# Redesigning a minibinder against an ArsR family regulator

The target was an ArsR family transcriptional regulator from bacteria.

Target sequence: MDKFVAISDPTRRKIIEMLSIKELTSGEIADHFQCSAPAISQHLKVLKTVDIVGMRIDAQKRVYSLRKESLKEVECWASEVSRIWNKQLDSLEQALNQPEN

Starting binder: NHNAPELFEELEEAIEQPLSRLYKMAERTDRPAGLKEIKKMTEQIRKQNPDDPEIQEAAQVVLKLVDAKLAAQ

In silico complex, binder last:
């Protein structure tokens, strides 16, 4: 599972935003959505599989937390994608501004 | 991480900004070769982001303009 595919889903992006503020249990996360607890559990499984969230047991509850290192990788990728596209678009724009032969 | 919302805005801008630039180029040129290259790049961005409905919609806007101008050739 690709990290970028995992974060393309609006529900998973919202889960990440919530976890950026504080650690939460799956129940606390599910309380913010109009979807079932199994559906939230599946989203958390996807995020855990790609190493964006971690899970630990605390007082017999599963507590989910954000893995900041994985988000840094996404940030670096976004910068590189922007650089690549800007270079290609700069070249096309320059060609379009030149007289046709 | 307290900057996750900012990261997602930056990520979306990194993908959406190219589409905005492609649209502006498509408005400015009537050259068939340029329009075809704009279409190719727009389709590449769309295929790389299959699960993002905002990117899909923005790409479709560019493609509709390009296709209309190519048909008018």
């Amino acid at each position: 599972m690709d990290k970028f595919v995992a974060i393309s889903d609006p529900t998973r992006r919202k889960i990440i935003e919530m976890l950026s503020i504080k650690e939460l249990t799956s129940g606390e996360i599910a309380d913010h959505f109009q979807c079932s607890a199994p559906a939230i559990s599946q989203h958390l499984k996807v995020l855990k599989t790609v190493d964006i969230v971690g899970m630990r047991i605390d007082a017999q509850k599963r507590v989910y937390s954000l893995r900041k290192e994985s988000l840094k990788e996404v940030e670096c990728w976004a910068s590189e994608v922007s650089r690549i596209w800007n270079k290609q678009l700069d070249s096309l724009e320059q060609a379009l501004n030149q007289p046709e032969n | 991480n307290h900057n996750a919302p900012e990261l997602f805005e930056e990520l979306e801008e990194a993908i959406e900004q190219p589409l905005s630039r492609l649209y502006k180029m498509a408005e400015r040129t009537d050259r068939p070769a340029g329009l075809k290259e704009i279409k190719k790049m727009t389709e590449q961005i769309r295929k790389q982001n299959p699960d993002d409905p905002e990117i899909q919609e923005a790409a479709q806007v560019v493609l509709k303009l390009v296709d209309a101008k190519l048909a008018a050739q």

Every structure and outcome here was computed, and none was measured.

## The front of helix 1

The first candidate was N1I+F8Q. Binder N1 only grazed target S20 and K68, whereas F8 lay against target I7, R13, I16 and E17. Scoring suggested far poorer binding. The candidate could not be placed reliably on the target. I suspect the loss of the well-packed ring, though the two changes were not separated.

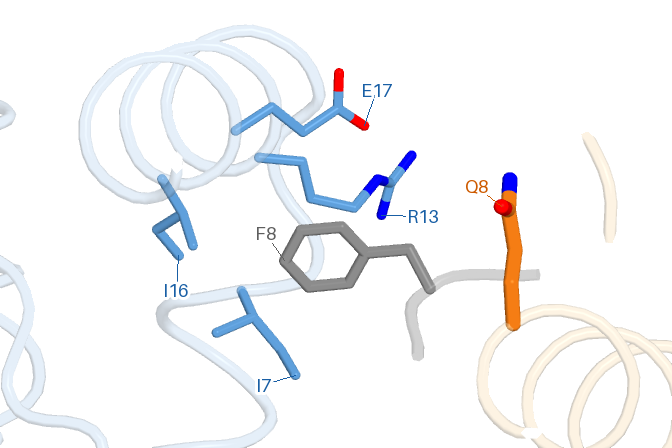
F8Q laid onto the parent's pose, with the old side chain gray, the new one orange, and target I7, R13, I16 and E17 blue. Each close-up shows one of several predicted models, with close polar atoms joined by dashes; the discussion ignores those that don't recur across predictions.

The binder was next altered by N1S, at the residue that skimmed target S20 and K68. Its predicted grip stayed about as it was, and the parent was retained. Serine found no lasting partner, so this tip probably contributed little.

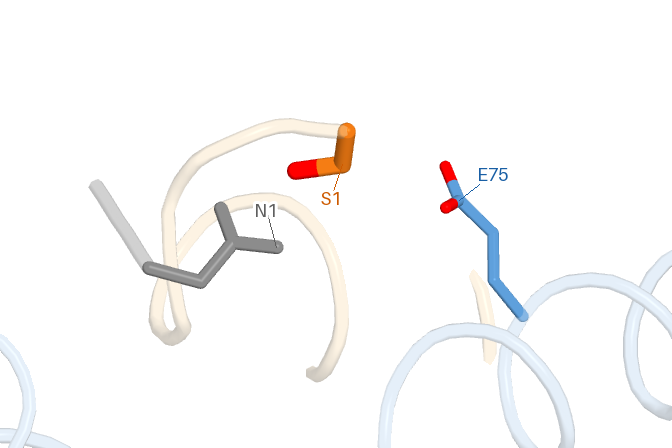
N1S near target E75, with the parent laid onto the new pose.

F8L+L11E replaced both the ring and binder L11, which sat against target I7, V74, W77 and A78. I'd call the pair a heavy loser for predicted binding. No dependable model of the complex emerged. A carboxylate among those nonpolar residues was a likely cost, though the smaller side chain at position 8 could have contributed.

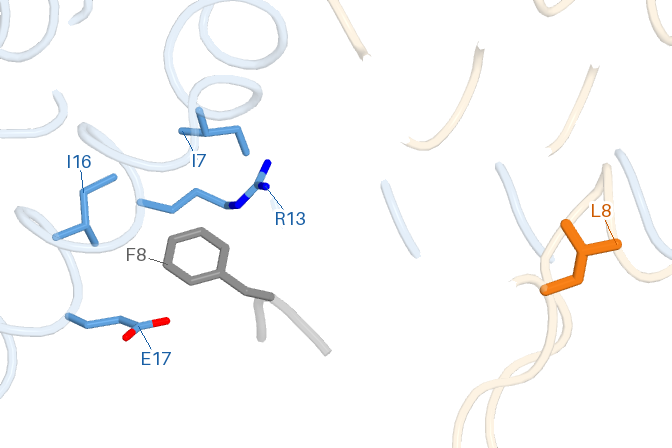
F8L laid onto the parent's pose, with target I7, R13, I16 and E17.

## Target W85 and the stretch beyond it

P18A+I45L changed one residue on each of binder helices 1 and 2, both resting on target W85. The mutant was expected to bind more avidly, and it became the parent. L45 stayed on W85, while A18 just brushed target L89. Elsewhere, binder N49 and the backbone of Q48 gained hydrogen bonds to target R13. Removing a proline may have relaxed the helix, or leucine may have fitted better; neither change was tested alone.

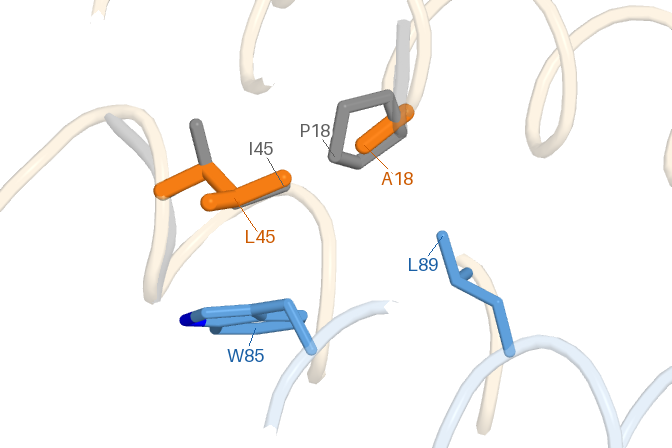
P18A+I45L with target W85 and L89, the earlier binder laid onto the new pose.

R21K+R31Y replaced two arginines. Binder R21 touched target L89 and formed salt bridges with D90 and E93, while binder R31 paired with target E100 and hydrogen-bonded to the backbone of A95 and Q98. Scoring pointed to poorer binding. K21 hardly reached L89, and Y31 merely leaned on E100. The lost charge pairs and hydrogen bonds were the likely cause, although I couldn't divide the blame between the sites.

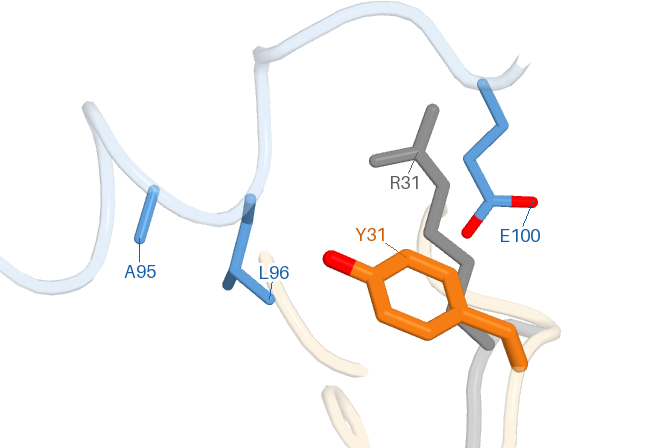
R31Y with target A95, L96 and E100, the parent laid onto the new pose.

## The patch around target R13

F8Y added a hydroxyl to the binder ring, which now touched target R13, E17 and V74. The modelled grip loosened. Y8 settled against target I7, S8 and R13, and binder Q48 and N49 lost their hydrogen bonds to R13. Accommodating the hydroxyl may have disturbed that arginine's other partners.

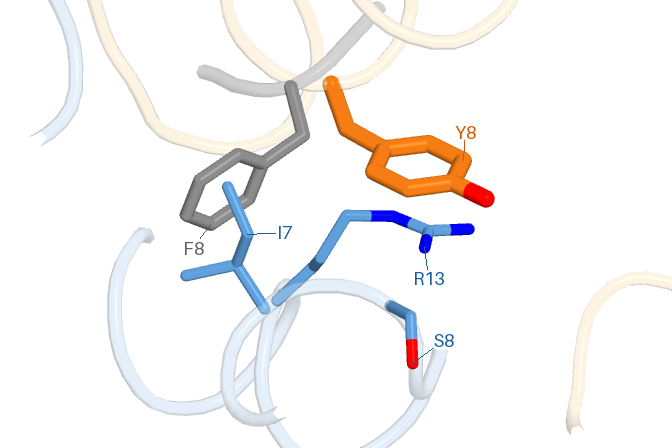
F8Y with target I7, S8 and R13, the parent laid onto the new pose.

P5R+F8L changed the same ring along with binder P5, which made only glancing contact with target E17. I'd call it neutral for predicted binding, and it was not kept. R5 lay against E17 without a salt bridge, L8 still covered target R13 and E17, and binder N49 lost its bond to R13. An aliphatic side chain could apparently stand in for the ring, at least alongside R5.

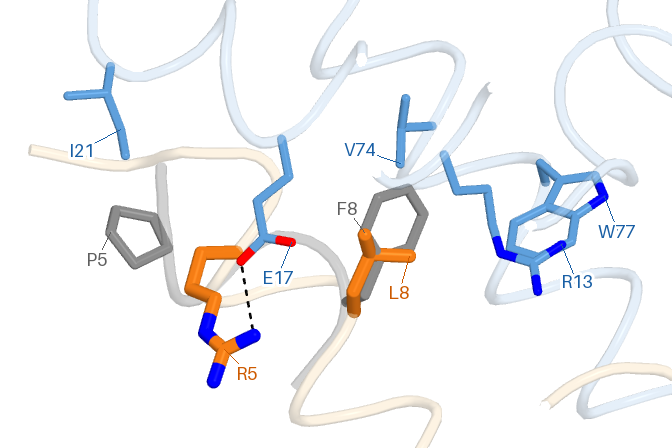
P5R+F8L with target R13, E17, I21, V74 and W77.

## The middle of the interface

Q44I+L45M changed two binder neighbors that both lay on target W85. The mutant was predicted to bind much as the parent did, and the parent stayed. Both new side chains still met W85, whose broad indole face seemed to accept several shapes.

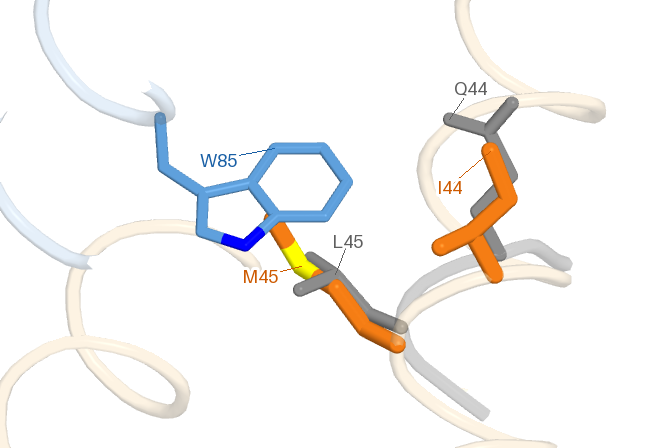
Q44I+L45M beside target W85.

A14L+A18E enlarged two binder alanines that grazed target S82 and L89, respectively. Scoring suggested essentially unchanged binding, so neither was carried forward. L14 still hardly met S82, while E18 reached target W85 and L89. Losses elsewhere, including binder L11's contact with target W77, may have offset that packing.

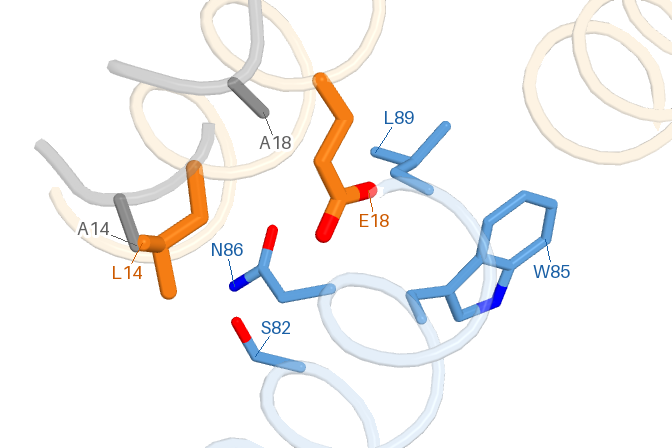
A14L+A18E with target S82, W85, N86 and L89.

The binder was then altered by L11I, at a leucine that in this parent rested on target W77. Its predicted grip tightened, making this the new parent. I11 met target F4 and A78, and binder H2 gained a hydrogen bond to target E75, although binder M41 and Q44 left target W85. Branching closer to the backbone probably suited the shape of this nonpolar surface.

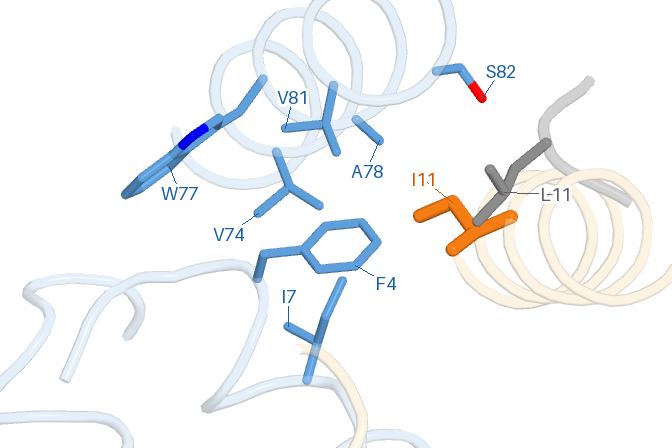
L11I with target F4, I7, V74, W77, A78, V81 and S82.

## Helix 1 opposite target E17

P5T+A18S put hydroxyls at binder P5, now lying against target E17, and at A18, on the fringe of target L89. I'd rate the pair neutral for computed binding, and it was set aside. T5 only brushed E17, and S18 only brushed target N86 and L89. Neither formed a hydrogen bond across the interface, which may be why little changed.

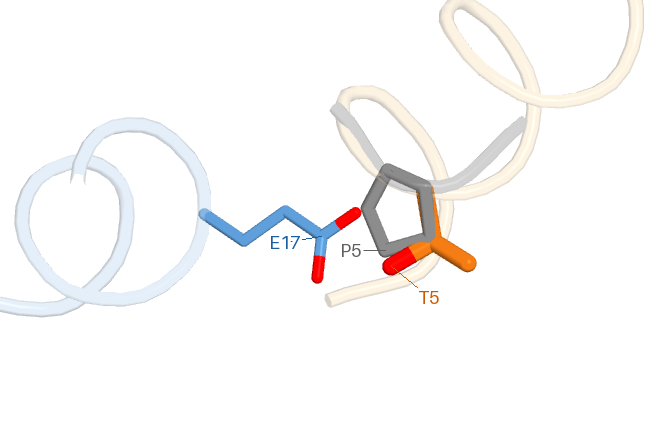
P5T beside target E17.

F8Y was tried on the I11 parent, where the ring contacted target I7, R13, I16 and E17. This mutant was expected to bind far less avidly. Y8 kept I7 and R13 but traded I16 and E17 for target F4 and S8, while binder A4 and L7 came off target L71. Tyrosine seemed to shift the front of the helix without adequate compensation.

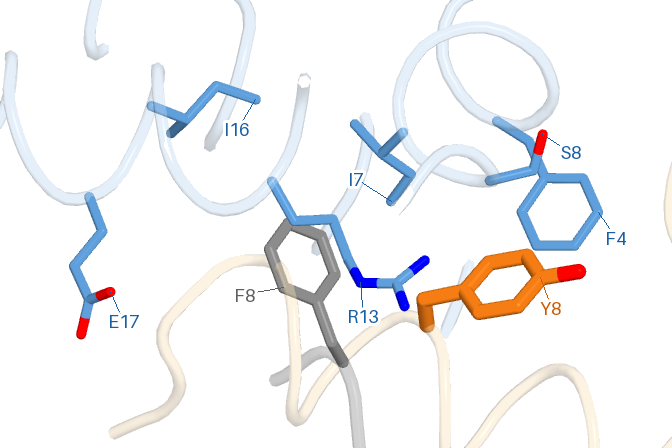
F8Y with target F4, I7, S8, R13, I16 and E17.

F8Q+N49F removed that ring and added one at binder N49, a loop residue lightly touching target F4 and S8. Scoring suggested much poorer binding. Q8 scarcely reached target E17 and F49 had no stable partner, though binder Q48 gained hydrogen bonds to target R13. Both candidates with Q8 had now fared badly, hinting that glutamine was too polar here, but each carried a second change.

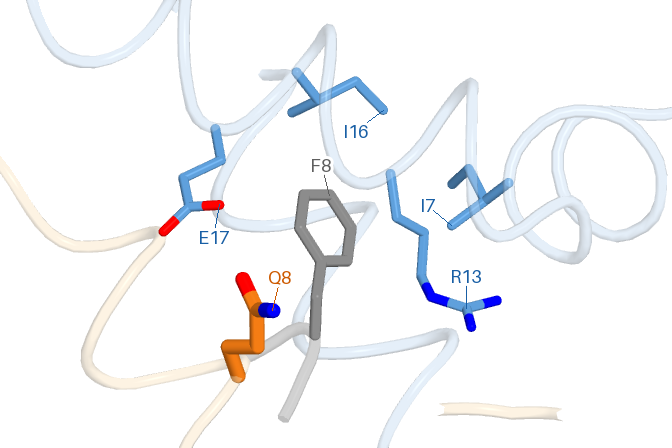
F8Q with target I7, R13, I16 and E17.

## The binder's loops

R31F altered the binder arginine that held the backbone of target A95 and Q98 and formed a salt bridge with E100. The predicted grip loosened greatly. F31 lay on target L96 instead, and binder T29 lost its own contact there. A phenyl ring supplies neither charge nor hydrogen-bond donors, both of which the target's tail appeared to favor.

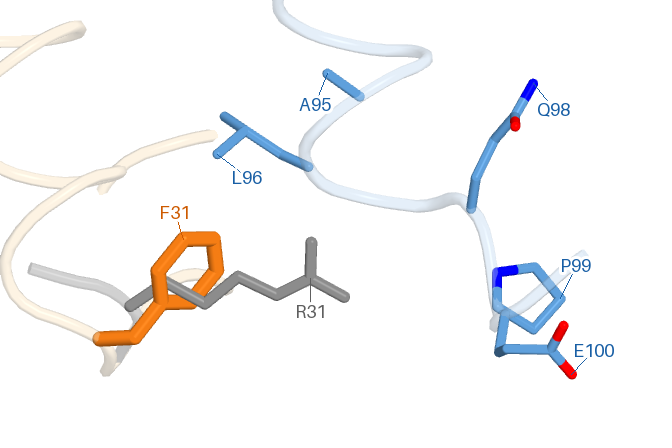
R31F with target A95, L96, Q98, P99 and E100.

P50I replaced a binder proline that sat on target V5. I'd call it a loser for predicted binding. I50 made no persistent contact, and binder I15 and Q48 lost their packing and hydrogen bond, respectively, with target W85. Proline's rigidity may have held the loop in a useful shape.

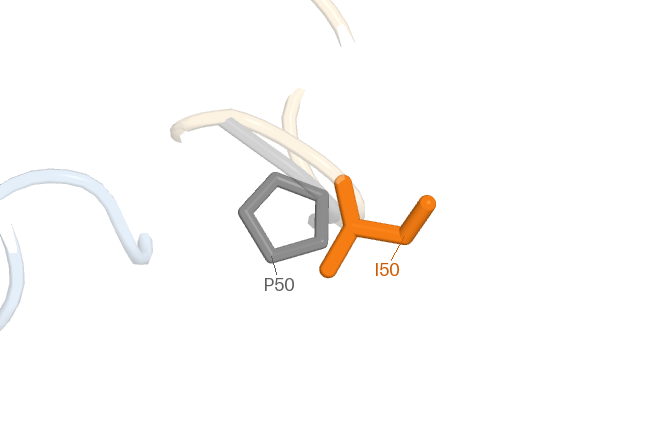
P50I, with the parent laid onto the new pose and no target residue near enough to draw.

## Binder positions 5 and 8

P5T+F8Y was also made on the I11 parent, with P5 against target E17 and F8 against target I7, R13, I16 and E17. The mutant was predicted to bind more avidly, and it became the parent. T5 hydrogen-bonded to R13, Y8 lay on target F4, I7 and S8, and binder I11 gained target W77.

F8Y alone had done far worse on this same parent, so threonine made the difference, even though it had brought no gain when paired with A18S. My reading was that the changes depended on each other: tyrosine moved toward F4 and S8, and threonine gave R13 a polar partner as the ring left it.

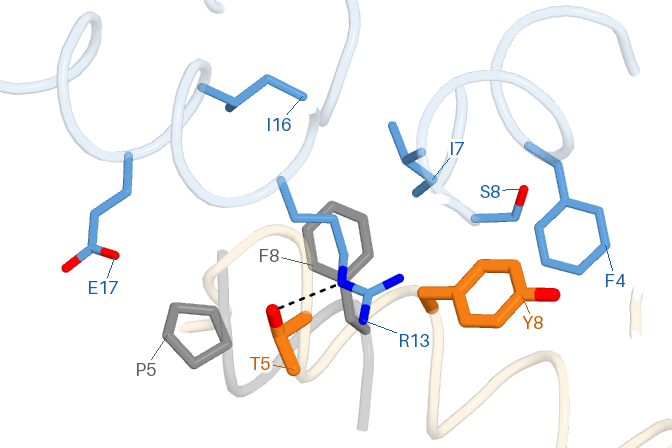
P5T+F8Y with target F4, I7, S8, R13, I16 and E17.

## The interface as a whole

That candidate was the best overall. It carried P5T+F8Y+L11I+P18A+I45L, had a confidently modelled interface, and was predicted to bind far better than the starting binder.

Final binder: NHNATELYEEIEEAIEQALSRLYKMAERTDRPAGLKEIKKMTEQLRKQNPDDPEIQEAAQVVLKLVDAKLAAQ

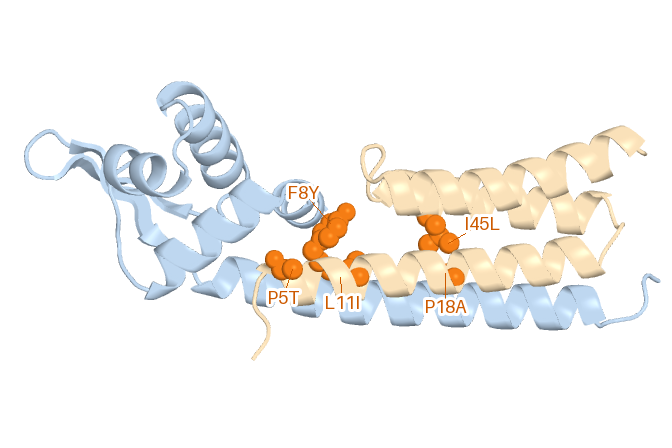
The final complex, with the target pale blue, the binder pale orange and the side chains that differ from the start as orange spheres.

The predictions favored a long nonpolar contact with polar anchors near its ends. At the front, they preferred isoleucine at binder position 11, against target F4, W77 and A78, and a bulky, largely nonpolar residue at position 8. Phenylalanine served there, leucine was tolerated alongside R5, and tyrosine helped only with T5 bonded to target R13.

In the middle, binder I15, L45 and Q48 covered target W85, while binder L22, M25 and M41 lined the target helix around L89. Positions 14, 18, 44 and 45 accepted the substitutions tried. At the far end, the models favored keeping binder R21 against target D90 and E93, and especially R31 against the target's tail. Binder R28 also paired with E93 but was never varied.

The changes to avoid, on these predictions, were an aromatic residue at 31, isoleucine in place of P50, and Y8 without T5. Glutamine at 8 and glutamate at 11 probably belonged with them, although both were seen only in double mutants.